# A nanobody meets a glutamate on a NifU domain

Near the end of this target's chain, a glutamate sits on a beta strand, its negative charge surrounded by a mix of greasy and acidic neighbours. The target is a NIF system FeS cluster assembly NifU C-terminal domain-containing protein from Planctomycetia, possibly just one domain of it, and the binder is a 116-residue nanobody. Every structure and binding effect here is computed rather than measured, and could be mistaken.

Target sequence: MSLKERVEHALRVEIAPALLLDGAGIEVLEVEGGIASVRLSGVCAGCPATIMTVLTSLEDELRKKVPEVEILEAVP

Starting nanobody: QLQLVESGGGLVQAGGSLRLSCTASGSIYSMGWFRQGPGKEREFVAYIILSRGTIYYADSVKGRFTISRDNAKNTLYLQMNSLKSEDTAVYYCAATGGSDVGHRVWGKGTRVTVSS

Co-folded model of the target and the binder:
């Protein structure tokens, strides 16, 4: 199983259901050099404090499940 | 398309200092430095996410390396102090920018050799 597939599984199956609202989604775009690049969908674009909190929680949980990843980056 | 030009690599004595530069041709969302030593996988060294202002350092370089940015020149710097032989590597600049989401652009690399 590739590193990207491990990150996708962790985020979609284990982490996002606990941290993201129904209708929200997370797409893994690239995993390279210890950085996972994702796109969030269905989250409140006008709620920057909520977005930062969600990203921090996702990053923390992802690092626990996939320790090869140091950084979670949400791209627009 | 976004392009990155690195400079500043060279030969330096252990304990010495060196500053790397990376100039981007367009707007960036995130940017940073990676390195690949002989026989090793490429690893992150320092990285900044501009929208959040978040800066990350690899544990192996914390306290010795500092990332900084000159917005007017669209340039990212890596100040490397207290260099060790294990810092010998090809150093790559990488960035994401503009509408090129999910696609990290890499520079060609600049070689740093630390002699003991």
């Amino acid at each position: 199983m590739s590193l990207k597939e491990r990150v996708e599984h962790a985020l979609r199956v284990e982490i996002a259901p606990a941290l993201l609202l129904d209708g929200a989604g997370i797409e893994v775009l690239e995993v390279e050099g210890g950085i996972a690049s994702v796109r969030l969908s269905g989250v409140c674009a006008g709620c920057p404090a909520t977005i930062m909190t969600v990203l921090t929680s996702l990053e923390d949980e992802l690092r626990k499940k996939v320790p090869e990843v140091e950084i979670l980056e949400a791209v627009p | 398309q976004l392009q990155l030009v690195e400079s500043g690599g060279g030969l330096v004595q252990a304990g010495g200092s060196l500053r790397l530069s990376c100039t981007a041709s367009g707007s960036i969302y995130s940017m940073g430095w990676f390195r690949q030593g002989p026989g090793k996988e490429r690893e992150f060294v320092a990285y900044i996410i501009l929208s959040r202002g978040t800066i990350y350092y690899a544990d192996s370089v914390k306290g010795r390396f500092t990332i900084s940015r000159d917005n007017a020149k669209n340039t990212l710097y890596l100040q490397m102090n207290s260099l060790k032989s294990e810092d010998t590597a090809v150093y790559y600049c990488a960035a994401t920018g503009g509408s090129d989401v999910g696609h990290r652009v890499w520079g060609k690399g600049t070689r740093v050799t630390v002699s003991s």

Numbering runs sequentially along each chain, with no antibody scheme, which makes that glutamate E73. In the starting model it accepts hydrogen bonds from binder S30, Y47 and T96 and forms a salt bridge with binder R104. A script picks the mutations, and each mutant is made from, and compared with, the best design so far.

## The target's tail and the edges of the site

V101W puts a tryptophan in CDR3, the nanobody's third binding loop. Honestly, this mutant looks like a wash in the prediction. Valine rests against V75 and P76 in the target's tail, and the much larger ring finds only the same partners. Meanwhile, binder Y29 loses its packing against target E73 and its hydrogen bond to the backbone of target A74. The extra bulk brings no apparent net benefit, so valine stays.

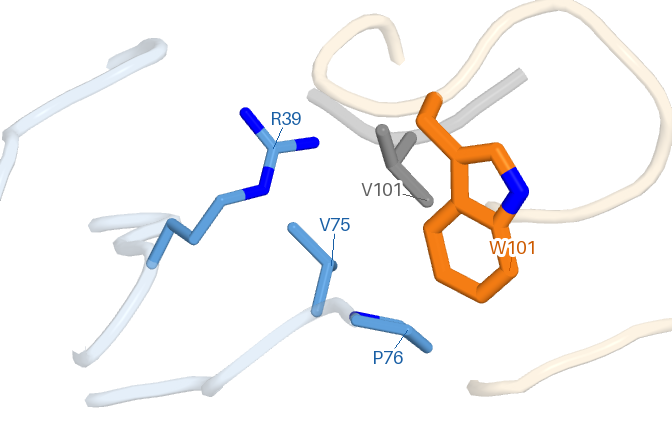
V101W beside target R39, V75 and P76, with the old side chain in gray, the new one in orange and target residues in blue. In every panel, a dashed line is a polar contact in that particular model; the description keeps to bonds found in a majority of the models.

The binder with Y56L, at the far end of CDR2, is expected to bind less avidly than the best design so far. Tyrosine lies against target E59 and I71 and hydrogen-bonds to E59, a helix residue. With leucine, the complex has no reliable predicted arrangement. A plausible reading is that this half-polar, half-greasy spot suits a ring tipped with a hydroxyl, while leucine supplies only the grease.

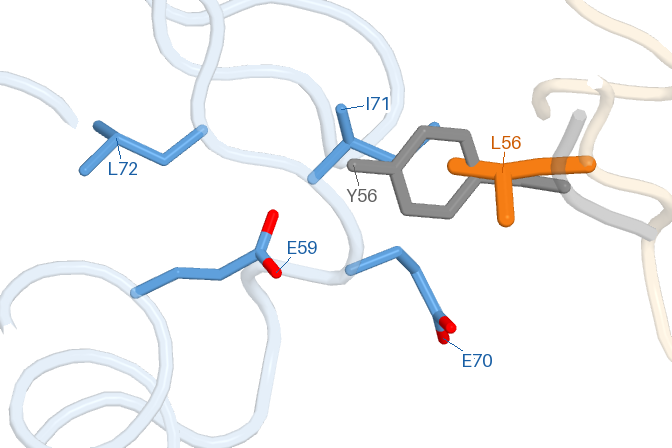
Y56L with target E59, E70, I71 and L72.

With G102I introduced in CDR3, predicted affinity falls. The glycine only grazes target L29 and V75, and the mutant cannot be placed with confidence, so the contacts don't explain the loss. Perhaps there is no room for a branched side chain, or the loop needs glycine's backbone freedom.

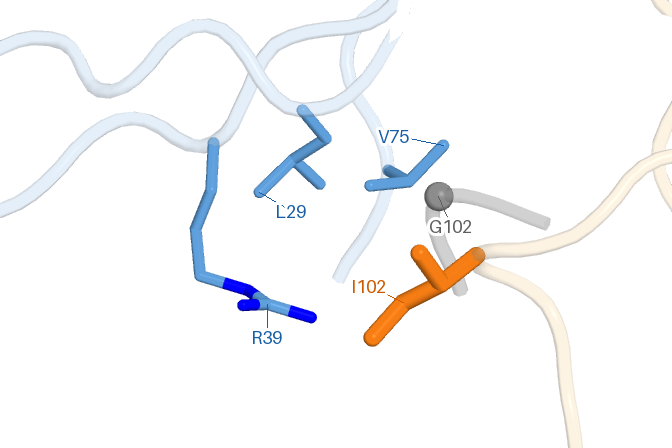
G102I near target L29, R39 and V75.

## The acidic strands

R104Y swaps an arginine near the end of CDR3 for tyrosine, and the predicted outcome for binding is a loss. The arginine forms salt bridges with target E30 and E73, hydrogen-bonds to S37 and leans on I35. The mutant has no dependable pose. Tyrosine can pack and donate a hydrogen bond, but it has no positive charge to offer the glutamates, which may be what counts.

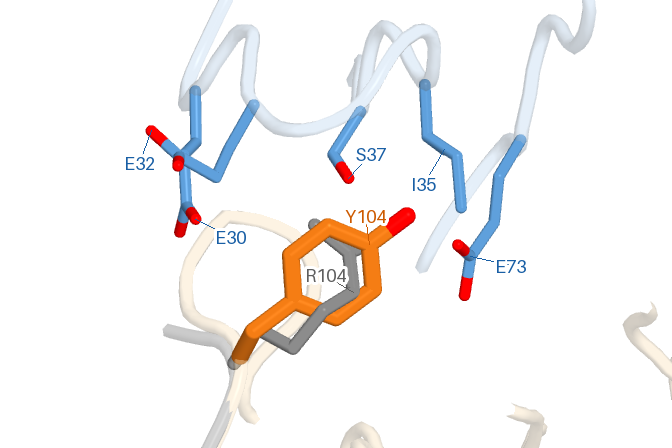
R104Y laid onto the earlier design's pose, with target E30, E32, I35, S37 and E73.

R104L tries leucine in the same place, and frankly, the modelled mutant looks like a step backward. Leucine could in principle preserve the contact with target I35, but it cannot make arginine's salt bridges or hydrogen bond. No convincing complex emerges, suggesting that hydrophobic contact alone is too little here.

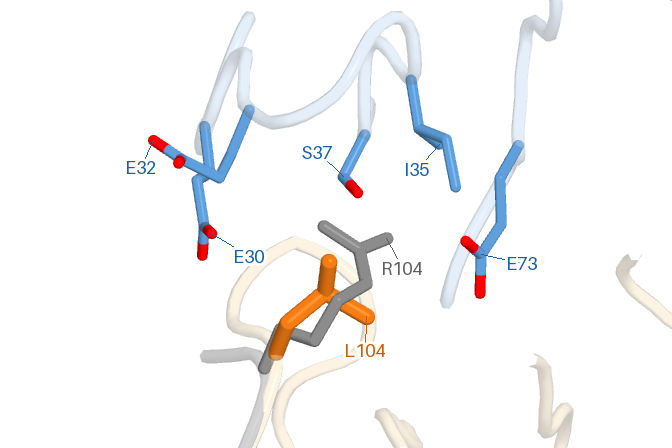
R104L superimposed on the earlier design's pose, among target E30, E32, I35, S37 and E73.

The binder with R104Q is predicted to hold the target less tightly than the best design so far. Glutamine can donate hydrogen bonds, but it is shorter than arginine and neutral, and again the binder's placement is uncertain. Spanning target E30 and E73 seems to take both reach and charge. R104 stays.

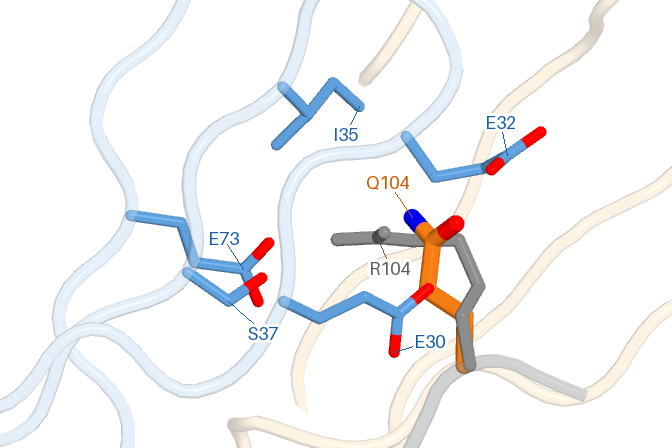
R104Q overlaid on the earlier design's pose, facing target E30, E32, I35, S37 and E73.

## The framework face and the loops around it

With Y47L introduced in the framework just before CDR2, computed affinity drops. This tyrosine covers target I35 and I71 with its ring and hydrogen-bonds to E73 with its hydroxyl. The leucine mutant gives no trustworthy pose, so its contacts are unknown, but its side chain has no way to make that hydrogen bond.

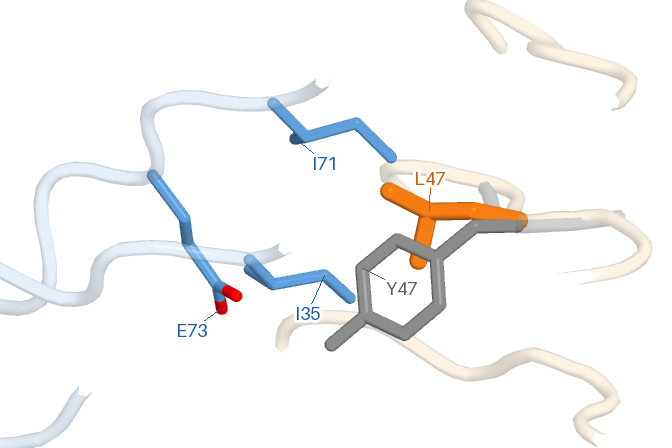
Y47L laid onto the earlier design's pose, with target I35, I71 and E73.

For I49F, in CDR2, the predicted outcome is weaker engagement of the target. Isoleucine sits against target E73, whose side chain offers a short hydrocarbon stem below its charged tip. Phenylalanine is also hydrophobic, yet it leaves the docking unresolved. Size or shape is the likely difficulty, since a rigid ring may not fit where isoleucine does.

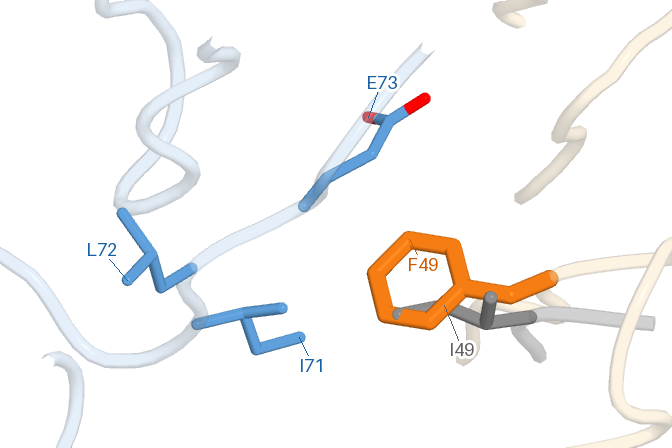
I49F next to target I71, L72 and E73.

Back in the framework, the Y47I mutant honestly looks like a step backward for predicted binding. Like leucine, isoleucine might seem a natural partner for target I35 and I71, and like leucine it yields no credible complex. Both remove the aromatic ring together with the hydrogen bond to target E73, so they cannot tell us which feature matters more.

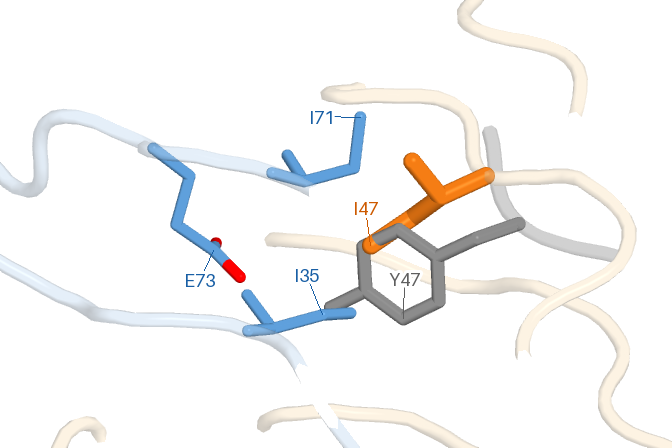
Y47I against target I35, I71 and E73.

The binder with V101F, in CDR3, is expected to bind about as avidly as the best design so far. Valine's packing against target V75 and P76 gives way to a backbone hydrogen bond with target R39, and binder R104 slips off target I35. The gains and losses may simply cancel, and the mutation is not kept.

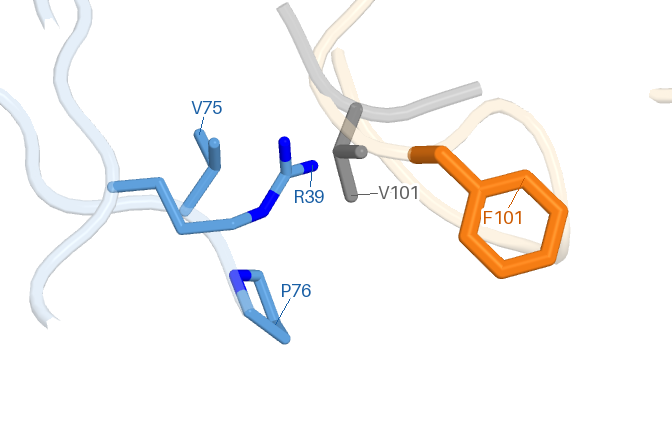
V101F with target R39, V75 and P76.

With Y29S introduced in CDR1, predicted affinity holds roughly steady. Tyrosine lies along target E73, A74 and V75 and hydrogen-bonds to the A74 backbone, whereas serine scarcely reaches E73 and V75. The contacts alone would suggest a loss, so a residue that looks busy in a model may contribute little. With nothing gained, Y29 remains.

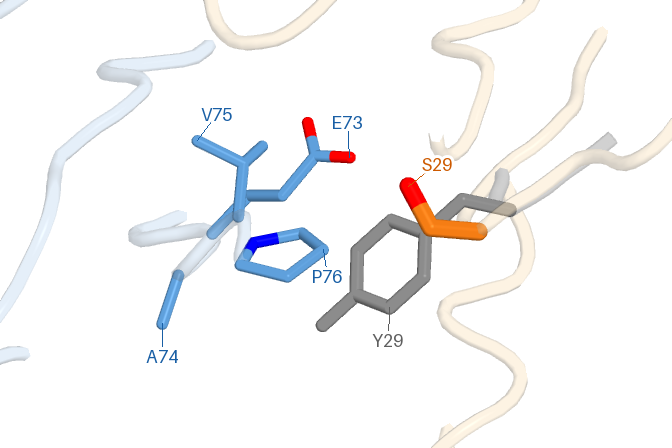
Y29S alongside target E73, A74, V75 and P76.

Y56D puts an aspartate at the end of CDR2, and the computed outcome is a loss of binding. The ring that touches target I71 and the hydroxyl that bonds to target E59 are gone, and no reliable pose remains. A negative charge near E59 is probably unwelcome. Since neutral leucine also fares worse here, though, losing tyrosine may be explanation enough.

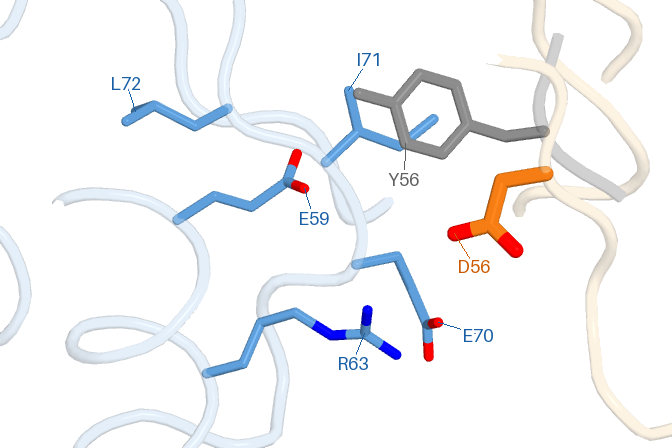
Y56D among target E59, R63, E70, I71 and L72.

The S30Y mutant, in CDR1, looks like a setback in the prediction. Serine hydrogen-bonds to target E73 from close range, while the tyrosine version cannot be positioned with any certainty. Both have a hydroxyl, but tyrosine holds it much farther from the backbone, so it probably overshoots the glutamate or crowds its neighbours.

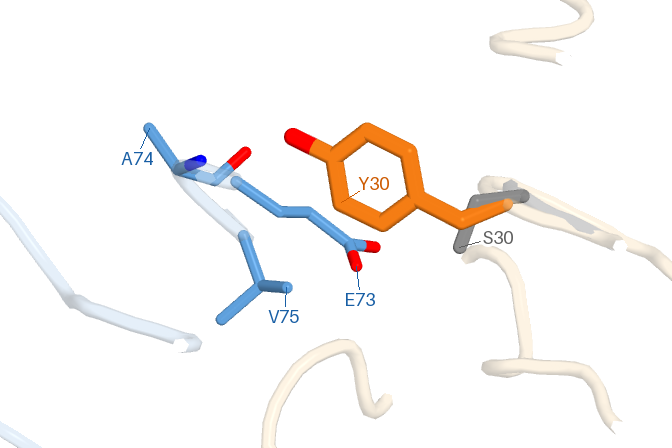
S30Y superimposed on the earlier design's pose, with target E73, A74 and V75.

## CDR3 across the strands and tail

The binder with V101P is predicted to bind about as well as the best design so far, which is still the starting nanobody. Valine touches target V75 and P76, and proline keeps only P76. Proline also restricts the loop's backbone, which might offset the smaller contact. Valine is retained.

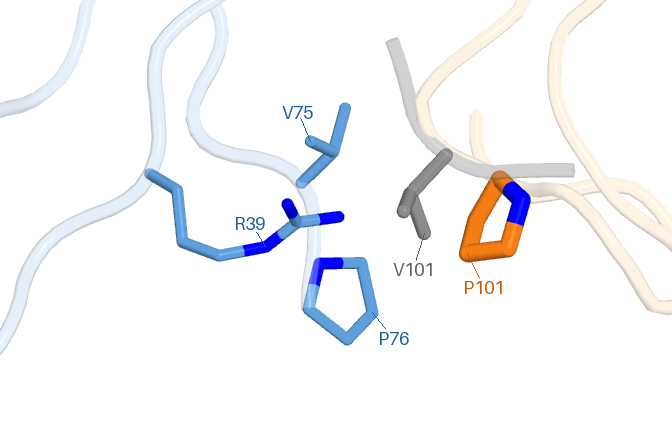
V101P near target R39, V75 and P76.

With T96R introduced at the base of CDR3, predicted affinity rises sharply. Threonine offers just a hydrogen bond to target E73. Arginine forms salt bridges with both E73 and E30, hydrogen-bonds to S37 and rests against V75. The likely reason for the gain is that this acidic patch can use more positive charge than binder R104 supplies, and arginine is long enough to deliver it.

The neighbours adjust. Binder R104 loses its contacts with target I35 and S37, binder Y29 comes off target E73, and binder D59 ends up near the like charge of target E70. These apparent costs are outweighed, and the T96R mutant becomes the best design so far.

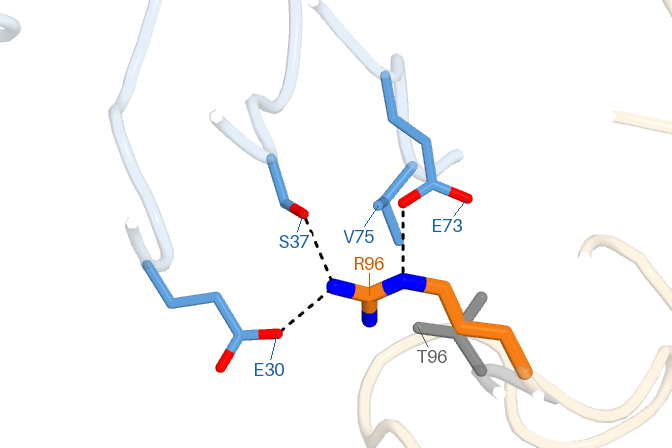
T96R with target E30, S37, E73 and V75.

V101P now comes up on top of T96R, and the predicted outcome is an improvement. This time proline keeps both of valine's partners, target V75 and P76. Elsewhere, binder Y29 gains packing against target A74, binder F34 meets target E32, and binder R104 recovers its hydrogen bond to target S37.

The same mutation makes little difference alongside T96, so its value seems to depend on R96. Perhaps a stiffer loop helps once both arginines have to share the patch. The design with T96R and V101P is carried forward.

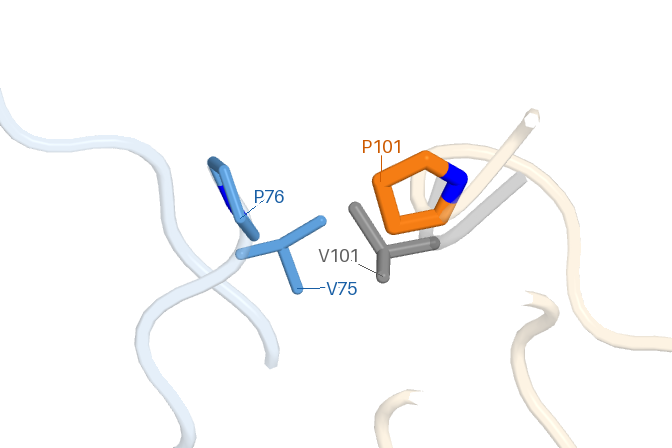
V101P against target V75 and P76.

R96I puts isoleucine at the base of CDR3, and honestly, the modelled mutant looks like a big step backward. Isoleucine only brushes target S37, E73 and V75. Arginine's salt bridges and hydrogen bond vanish, and binder F34 loses touch with target E32. Shaped much like threonine but without its hydroxyl, isoleucine has nothing to offer a carboxylate, which supports the idea that this position rewards length and charge. R96 stays.

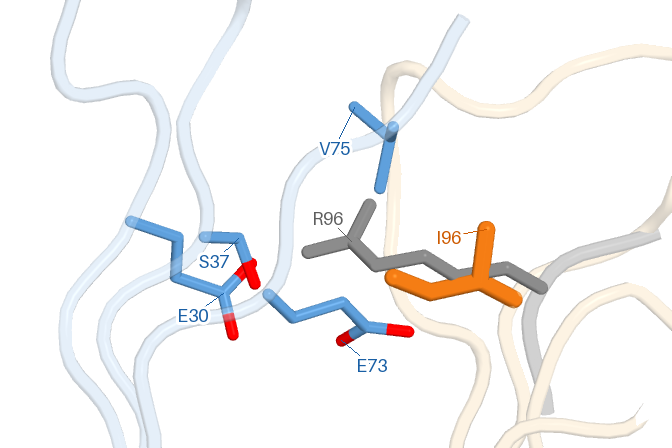
R96I facing target E30, S37, E73 and V75.

The binder with R104K is expected to bind less avidly than the best design so far. Lysine keeps the salt bridge to target E30 but gives up the one to E73 and the hydrogen bond to S37. Binder Y29 and F34 also lose their packing against target A74 and E32, respectively. So charge alone appears insufficient. Arginine's broad, flat guanidinium group can engage several partners at once, which would explain why it beats lysine as well as the neutral replacements.

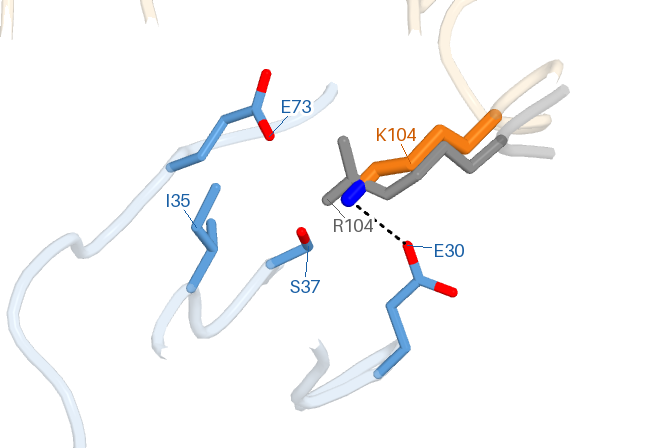
R104K with target E30, I35, S37 and E73.

With G98Y introduced in CDR3, computed affinity is essentially unchanged. Neither glycine nor tyrosine makes lasting contact with the target, so the new ring presumably has nothing to hold on to. The mutation is left out.

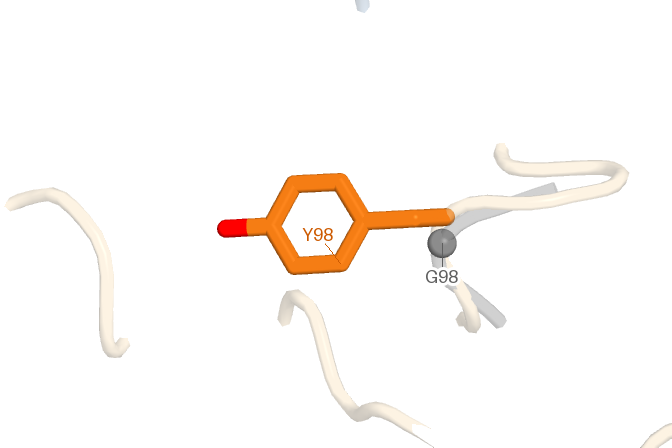
G98Y, with no target residue close enough to be drawn.

## The whole interface

The best design overall carries T96R and V101P. Its predicted binding is far better than the starting nanobody's, although confidence in the modelled interface is only moderate.

Final nanobody: QLQLVESGGGLVQAGGSLRLSCTASGSIYSMGWFRQGPGKEREFVAYIILSRGTIYYADSVKGRFTISRDNAKNTLYLQMNSLKSEDTAVYYCAARGGSDPGHRVWGKGTRVTVSS

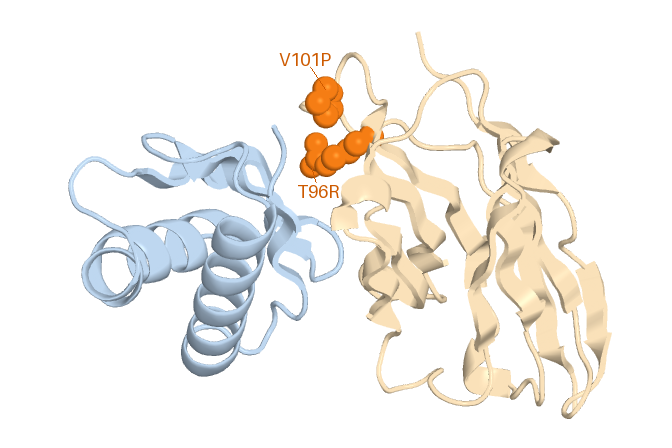
The final complex, with the target in pale blue, the binder in pale orange and the side chains from T96R and V101P as orange spheres.

Above all, the predictions favor arginine at binder positions 96 and 104, each bridging target E30 and E73 and hydrogen-bonding to S37. Around target E73 they favor keeping the binder's small polar S30, branched I49 and aromatic Y47, whose ring also covers target I35 and I71. Binder Y56 offers the same pairing of hydroxyl and ring to target E59 and I71. Against the target's tail, proline is preferred at binder position 101 once R96 is present.

The rest of the footprint includes binder F34 and F44 around target G33 and I35, binder R42 and W106 at target E32, and binder R52 on target M52. None of these is mutated, so their importance is untested, as is the cost of binder D59 lying near target E70.

The predictions argue against replacing either CDR3 arginine, even with lysine at 104, against trading binder Y47 or Y56 for smaller non-aromatic residues, and against adding bulk at binder positions 30, 49 or 102. Aromatic rings at 98 or 101 bring no evident gain. What this target appears to want is long, positively charged side chains on its acidic strands, with tyrosines where its glutamates border hydrophobic surface.